Engineer: The target is the large ribosomal subunit protein uL29 from Pseudomonadota: MKASELRGKDAAGLNQELSELLKAQFSLRMQKATQQLQNTSQLKKVRKDIARVQTVLTQKANAK

The starting nanobody is: QVQLQESGGGLVQPGGSLRLSCAASGSISSAHSMGWYRQTPGNQRELVATIIGRTTTDYADSLKGRFTISRENAENTVYLQMNSLKPEDTAIYYCKYEDFGGPGPTEEYWGQGTQVTVSS

Where is the site?

Analyst: It lies mostly on the target's helices, around E17 to Q31 and S41 to V53, with L6 and the loop residues M1 and N39. Numbering is sequential along each chain, not an antibody scheme. All structures and outcomes here are computed predictions, with nothing measured in an assay.

Engineer: What does I52->R + T56->I + G101->A + T106->F do to the nanobody?

Analyst: The start has no reliable docking, so these CDR2 and CDR3 residues have no known partners. The mutant underperforms in silico. Its placement is also uncertain, leaving the decline unexplained.

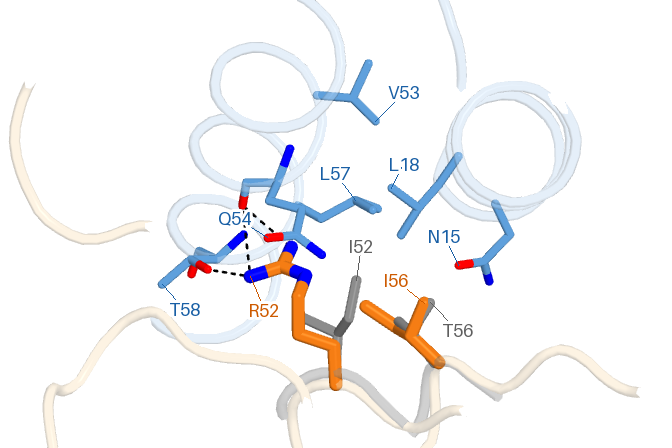
I52->R and T56->I near target V53, Q54 and L57, with the old binder overlaid on the new pose (old side chains gray, new orange, target blue). These views use one predicted model apiece and draw its polar contacts as dashes; the text follows the consensus of the predictions, so the two can differ.

Engineer: And P105->Y alone?

Analyst: This CDR3 proline has no assignable contacts. The substitution is predicted to be deleterious. The pose stays unresolved, though losing proline's rigidity could matter.

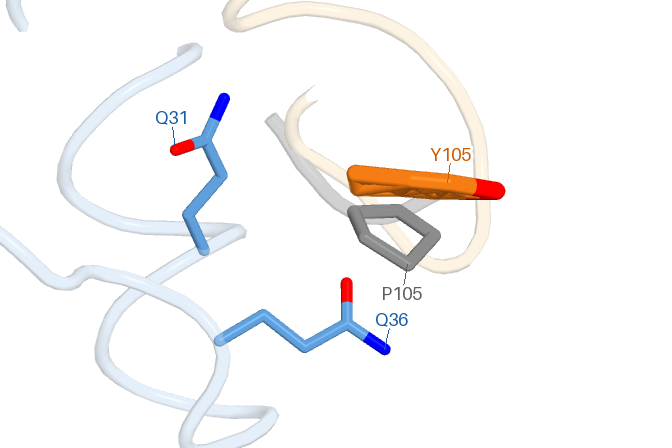
P105->Y with target Q31 and Q36.

Engineer: What about F100->S?

Analyst: F100, also in CDR3, has no established partner. Serine underperforms in silico. It removes a large hydrophobic surface, but no trustworthy pose ties that to the result.

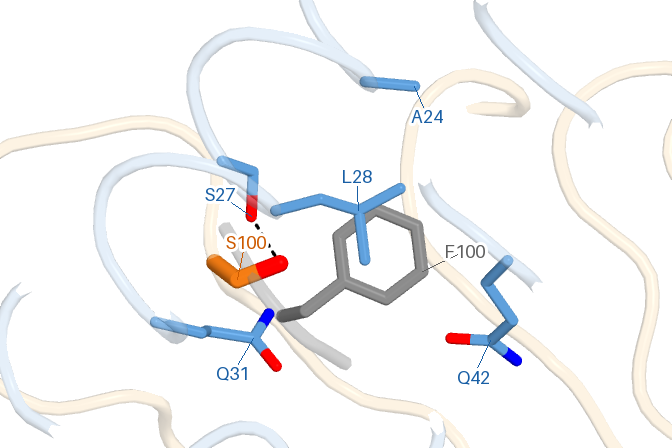
F100->S with target A24, S27, L28, Q31 and Q42.

Engineer: How does S30->G + R54->Y + F100->I + P105->A fare?

Analyst: These span all three CDRs, with no defined contacts beforehand. The combination is predicted to be neutral. Docking remains uncertain, and opposing effects could be cancelling.

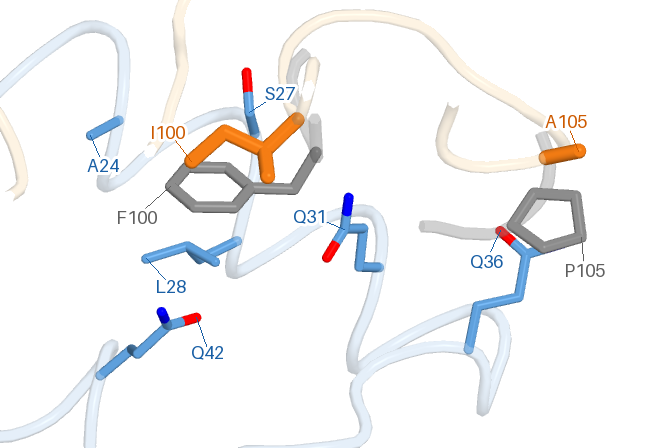
F100->I and P105->A with target A24, S27, L28, Q31, Q36 and Q42.

Engineer: What happens with E108->N?

Analyst: It removes a CDR3 charge whose surroundings are undetermined. The mutant performs about the same in silico and still lacks a settled position, so it is not kept.

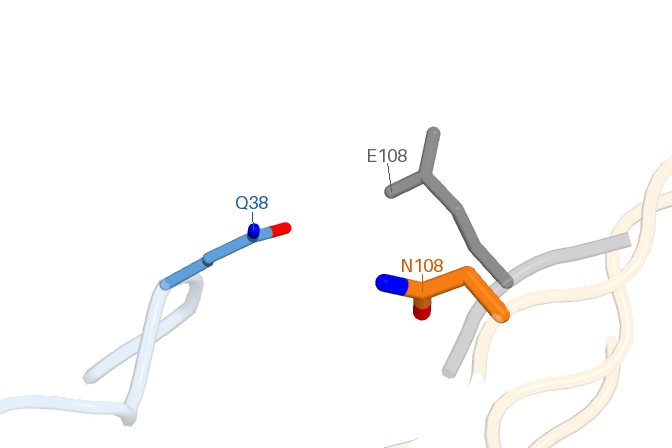
E108->N with target Q38.

Engineer: How about F100->L?

Analyst: The phenylalanine, still without known contacts, gives way to a smaller hydrophobic side chain. The prediction is deleterious, with no dependable interface to explain why.

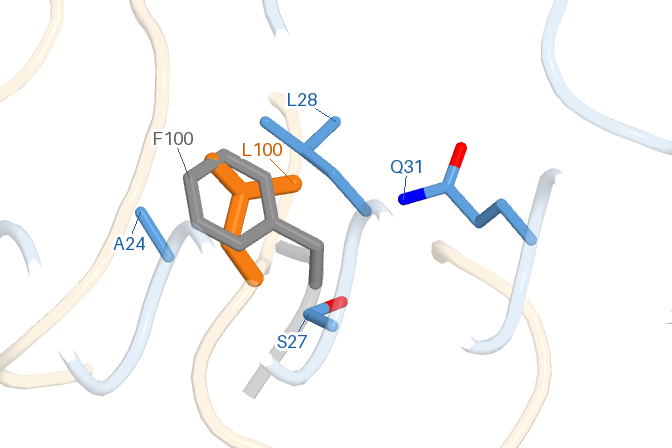
F100->L near target A24, S27, L28 and Q31, with the old binder overlaid on the new pose.

Engineer: And T55->I?

Analyst: T55 is in CDR2, its partners likewise unknown. This mutant outperforms the start in silico and becomes the current lead. A credible pose appears, with I55 nestled against target M1, L6, E17, L21 and D49. Replacing a hydroxyl with hydrocarbon probably lets it cover the greasy patch of M1, L6 and L21, anchoring the loop.

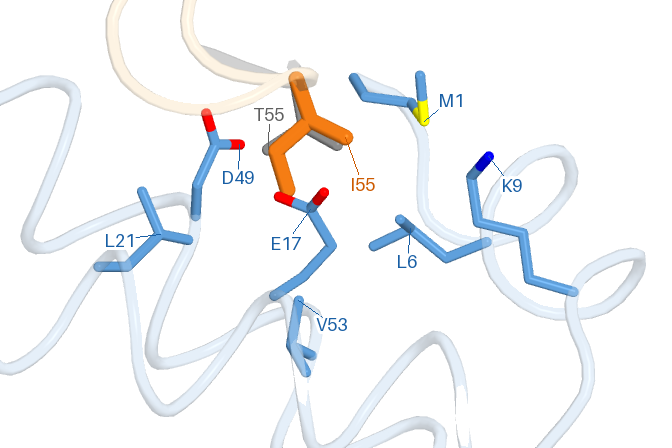
T55->I with target M1, L6, K9, E17, L21, D49 and V53.

Engineer: With I55 in place, what does S30->N + R54->K + T57->P + G101->R do?

Analyst: R54 rests on target E17 and forms salt bridges with E17 and E20. S30, T57 and G101 only graze target K23, K45 and S27, respectively. The set is predicted to be strongly deleterious, and the pose becomes unreliable. Lysine may bridge the glutamates less well, or proline may distort CDR2, but the effects cannot be separated.

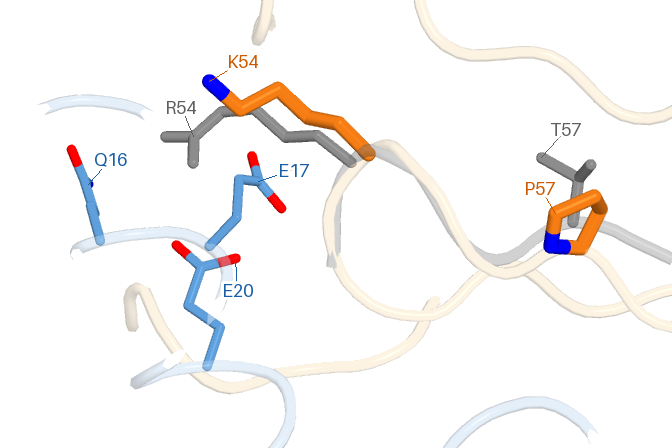
R54->K and T57->P with target Q16, E17 and E20.

Engineer: What about G104->P?

Analyst: The backbone of G104 hydrogen bonds to target Q31. Proline underperforms the current lead in silico. It makes no lasting contact, while binder E98 loses its hydrogen bond to target Q42 and binder P105 leaves target Q36. Proline lacks an amide hydrogen and restricts the backbone, which plausibly reshapes CDR3.

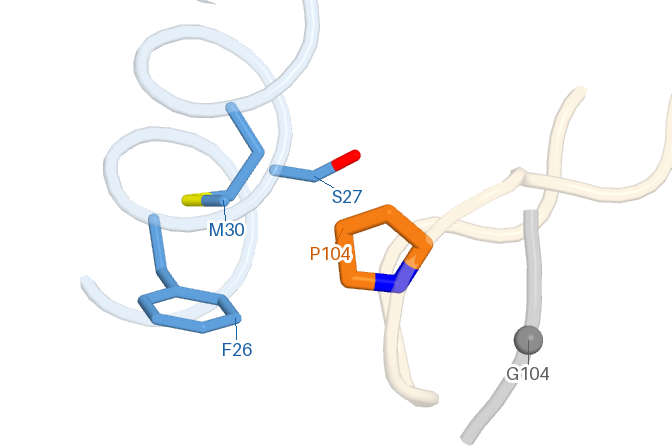
G104->P near target F26, S27 and M30, with the old binder overlaid on the new pose.

Engineer: How does G53->I + P105->G + T106->S + E108->D come out?

Analyst: G53 brushes target E20, P105 leans on Q36, T106 hydrogen bonds to Q31, and E108 skims Q38. The mutant underperforms by a wide margin in silico. No convincing docking survives. Isoleucine might crowd the helix, and glycine might loosen CDR3.

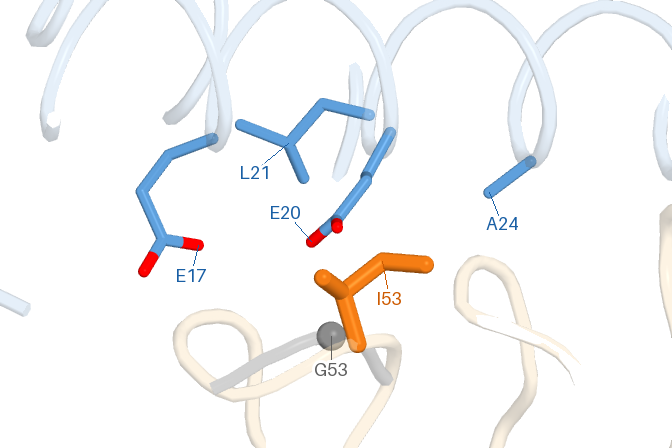
G53->I with target E17, E20, L21 and A24.

Engineer: And I52->Y + F100->M + T106->Q?

Analyst: I52 sits against target Q42 and V46, F100 covers A24, S27, L28 and Q31, and T106 hydrogen bonds to Q31. The predicted effect is severely deleterious, with no clear pose. Reshaping two hydrophobic contacts together may spoil the fit, though neither is isolated.

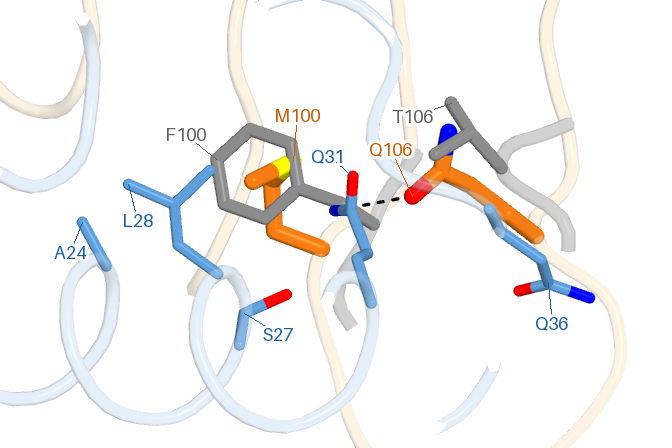
F100->M and T106->Q with target A24, S27, L28, Q31 and Q36.

Engineer: What does S30->Q + G53->S + T106->S do?

Analyst: S30 and G53 lightly touch target K23 and E20, and T106 has its bond to Q31. In silico the mutant outperforms the current lead and replaces it. Q30 lies along target K23 and hydrogen bonds to it. S53 hydrogen bonds to E17 and fits against E20 and L21, while S106 keeps the Q31 bond.

There are costs: I52 leaves target V46, R54 loses its E20 salt bridge and nears the like-charged K9, and E98 loses its Q42 bond. The new polar contacts presumably outweigh these, but no single substitution can be credited.

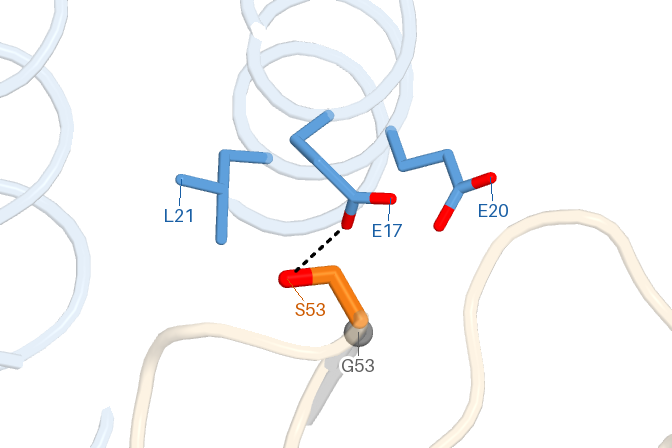
G53->S with target E17, E20 and L21.

Engineer: From there, what about Q30->S + T57->I + G101->L + P105->G?

Analyst: Q30 has its packing and bond with target K23, T57 and G101 graze K45 and S27, and P105 rests on Q36. The combination is predicted to be deleterious. S30 keeps the bond without the packing, I57 and L101 make only glancing contact, and G105 makes none consistently. Binder A31 gains packing against target K23 and S53 a bond to E20, but S106 loses its bond to Q31. A floppier CDR3 could be responsible.

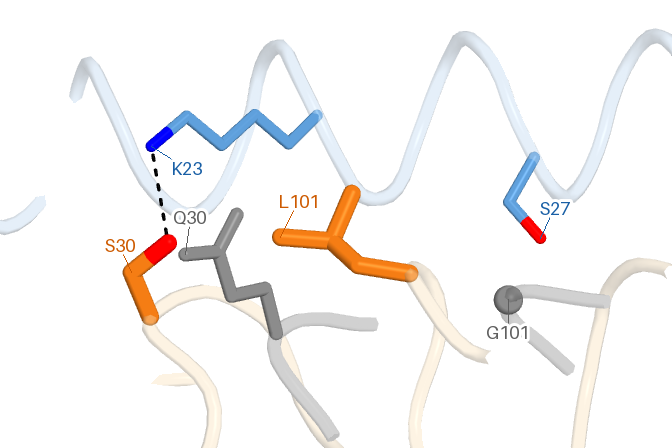
Q30->S and G101->L with target K23 and S27.

Engineer: How does A31->D + H32->K + F100->L + P103->N do?

Analyst: Binder A31 skims target K23, A24 and S27, and H32 has no stable partner. F100 covers target A24, S27 and L28, and P103 brushes Q36. This mutant outperforms in silico and is the new current lead.

D31 lies against target K23 and hydrogen bonds to S27 and the A24 backbone, while K32 just reaches E20. L100 contacts A24 and makes a backbone hydrogen bond to Q31, and N103 meets F26. Binder S33 and D58 gain hydrogen bonds to target Q42 and S41, and framework R71 a salt bridge to E20. Lost are the packing of Q30 on K23 and I55 on L21, and the bond from S53 to E17.

The broader polar network probably helps. F100->L alone is unfavorable in the starting design, so it either depends on context or is carried by the other substitutions.

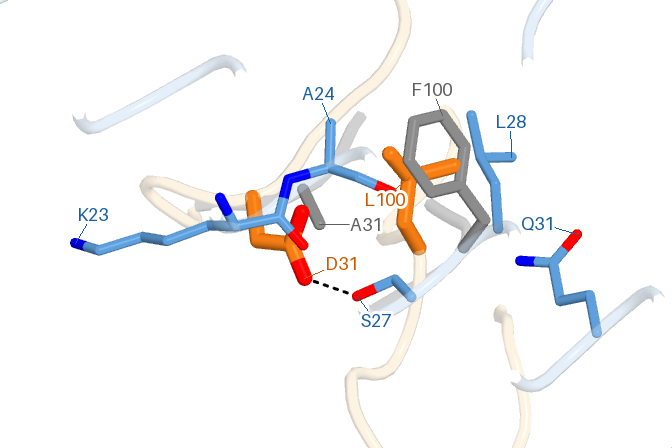
F100->L and A31->D with target K23, A24, S27, L28 and Q31.

Engineer: What about K32->T + I52->T + G102->R + N103->I?

Analyst: K32 grazes target E20, I52 is back against V46, the G102 backbone hydrogen bonds to S27, and N103 rests on F26. The mutant underperforms heavily in silico and cannot be placed reliably. Threonine may cover V46 poorly, or arginine may not fit where glycine approaches the helix.

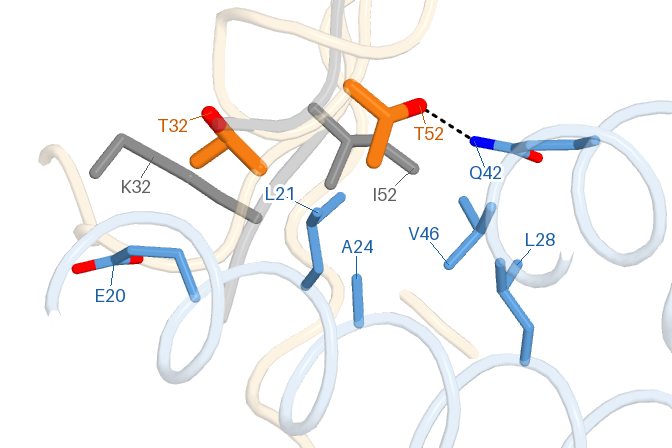
I52->T and K32->T with target E20, L21, A24, L28, Q42 and V46.

Engineer: And D31->A + S53->V + T57->I + E98->Q?

Analyst: D31 holds target K23, A24 and S27, and S53 abuts E20 and L21. T57 and E98 have only marginal contact with target K45 and Q31. The set is predicted to be highly deleterious, although a pose persists.

A31 touches target K23 and E20, with a backbone bond to the latter, but loses aspartate's hydrogen bonds. V53, I57 and Q98 keep their predecessors' contacts. Binder Q30, I55 and L100 gain packing, while the S33 bond to target Q42, the R54 backbone bond to E17 and the R71 salt bridge to E20 disappear. Extra packing apparently cannot replace those polar links.

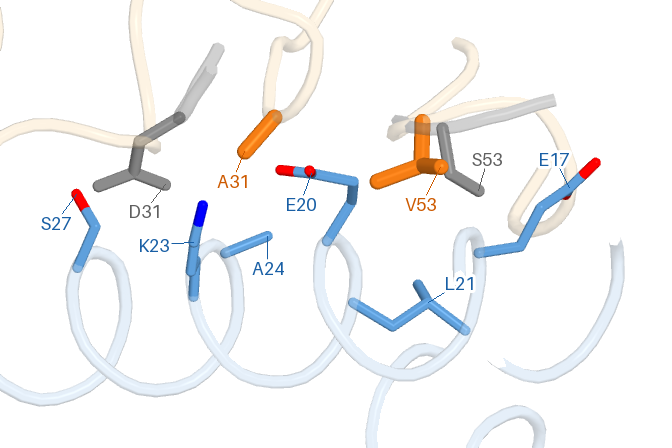
D31->A and S53->V with target E17, E20, L21, K23, A24 and S27.

Engineer: What happens with Q30->S + D31->A + S53->I + I55->T?

Analyst: Q30 now only brushes target E20 and K23. D31 and S53 have the same partners as before, and I55 sits against target M1, L6, E17 and D49. In silico this falls far below the current lead, and the docking loses definition. That fits removal of the I55 anchor, though the other substitutions may contribute.

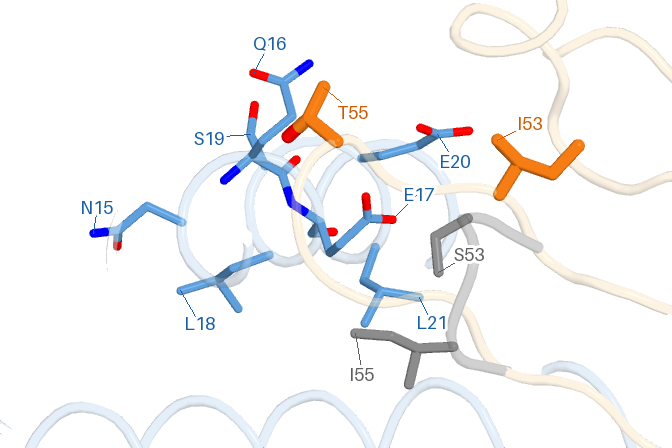
I55->T and S53->I near target N15 through L21, with the mutant overlaid on the earlier design's pose.

Engineer: How about S53->K + D58->E + G102->E?

Analyst: S53 abuts target E20 and L21, and G102 has its backbone bond to S27. D58 hydrogen bonds to target N39 and S41 and lies against K45 in a salt bridge. The prediction is strongly deleterious, leaving no credible pose. Glutamate keeps the charge at 58 but may overreach, and long charged side chains may crowd 53 and 102.

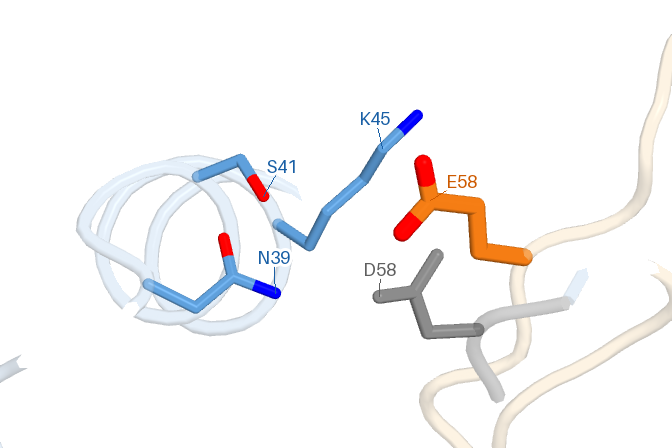
D58->E with target N39, S41 and K45.

Engineer: Which design is best overall?

Analyst: The current lead, carrying S30->Q + A31->D + H32->K + G53->S + T55->I + F100->L + P103->N + T106->S. It greatly outperforms the start in silico and has a confidently predicted interface.

Its sequence is: QVQLQESGGGLVQPGGSLRLSCAASGSISQDKSMGWYRQTPGNQRELVATIISRITTDYADSLKGRFTISRENAENTVYLQMNSLKPEDTAIYYCKYEDLGGNGPSEEYWGQGTQVTVSS

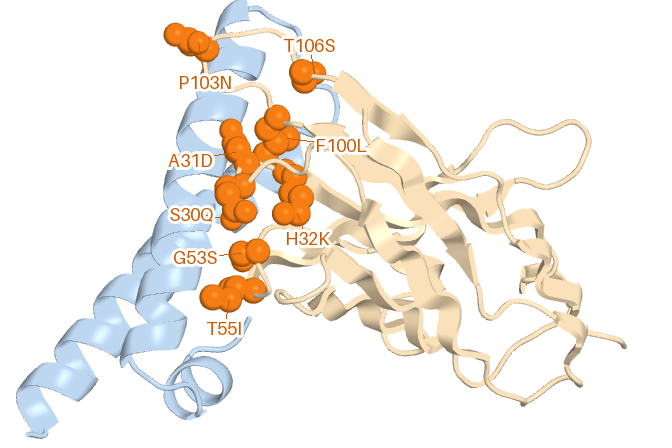
The whole final complex, with the target pale blue, the binder pale orange and side chains that differ from the start as orange spheres.

Engineer: So what does this target want from a binder?

Analyst: The predictions favor a hydrophobic anchor surrounded by polar contacts, largely from CDR2. Isoleucine at 55, beside target M1 and L6, has the clearest support, since its benefit appears on its own. Binder I52 covers target V46, and a small serine at 53 fits against E20 and L21.

They also favor complementary charges: binder R54 for target E17, R71 for E20, and D58 for K45, with bonds to N39 and S41. Hydroxyl side chains at 33 and 50 bond to target Q42, and at 56 to D49. Binder D31 engages target K23, A24 and S27. In CDR3, L100 meets target A24 and Q31, glycine at 102 offers its backbone to S27, and N103 lies against F26.

The predictions argue against threonine at 55 and proline at 104. Less certainly, because these come only in combinations, they disfavor anything larger than serine at 53, long charged residues at 102, replacing I52, and trading the hydrogen bonds of D31 for packing.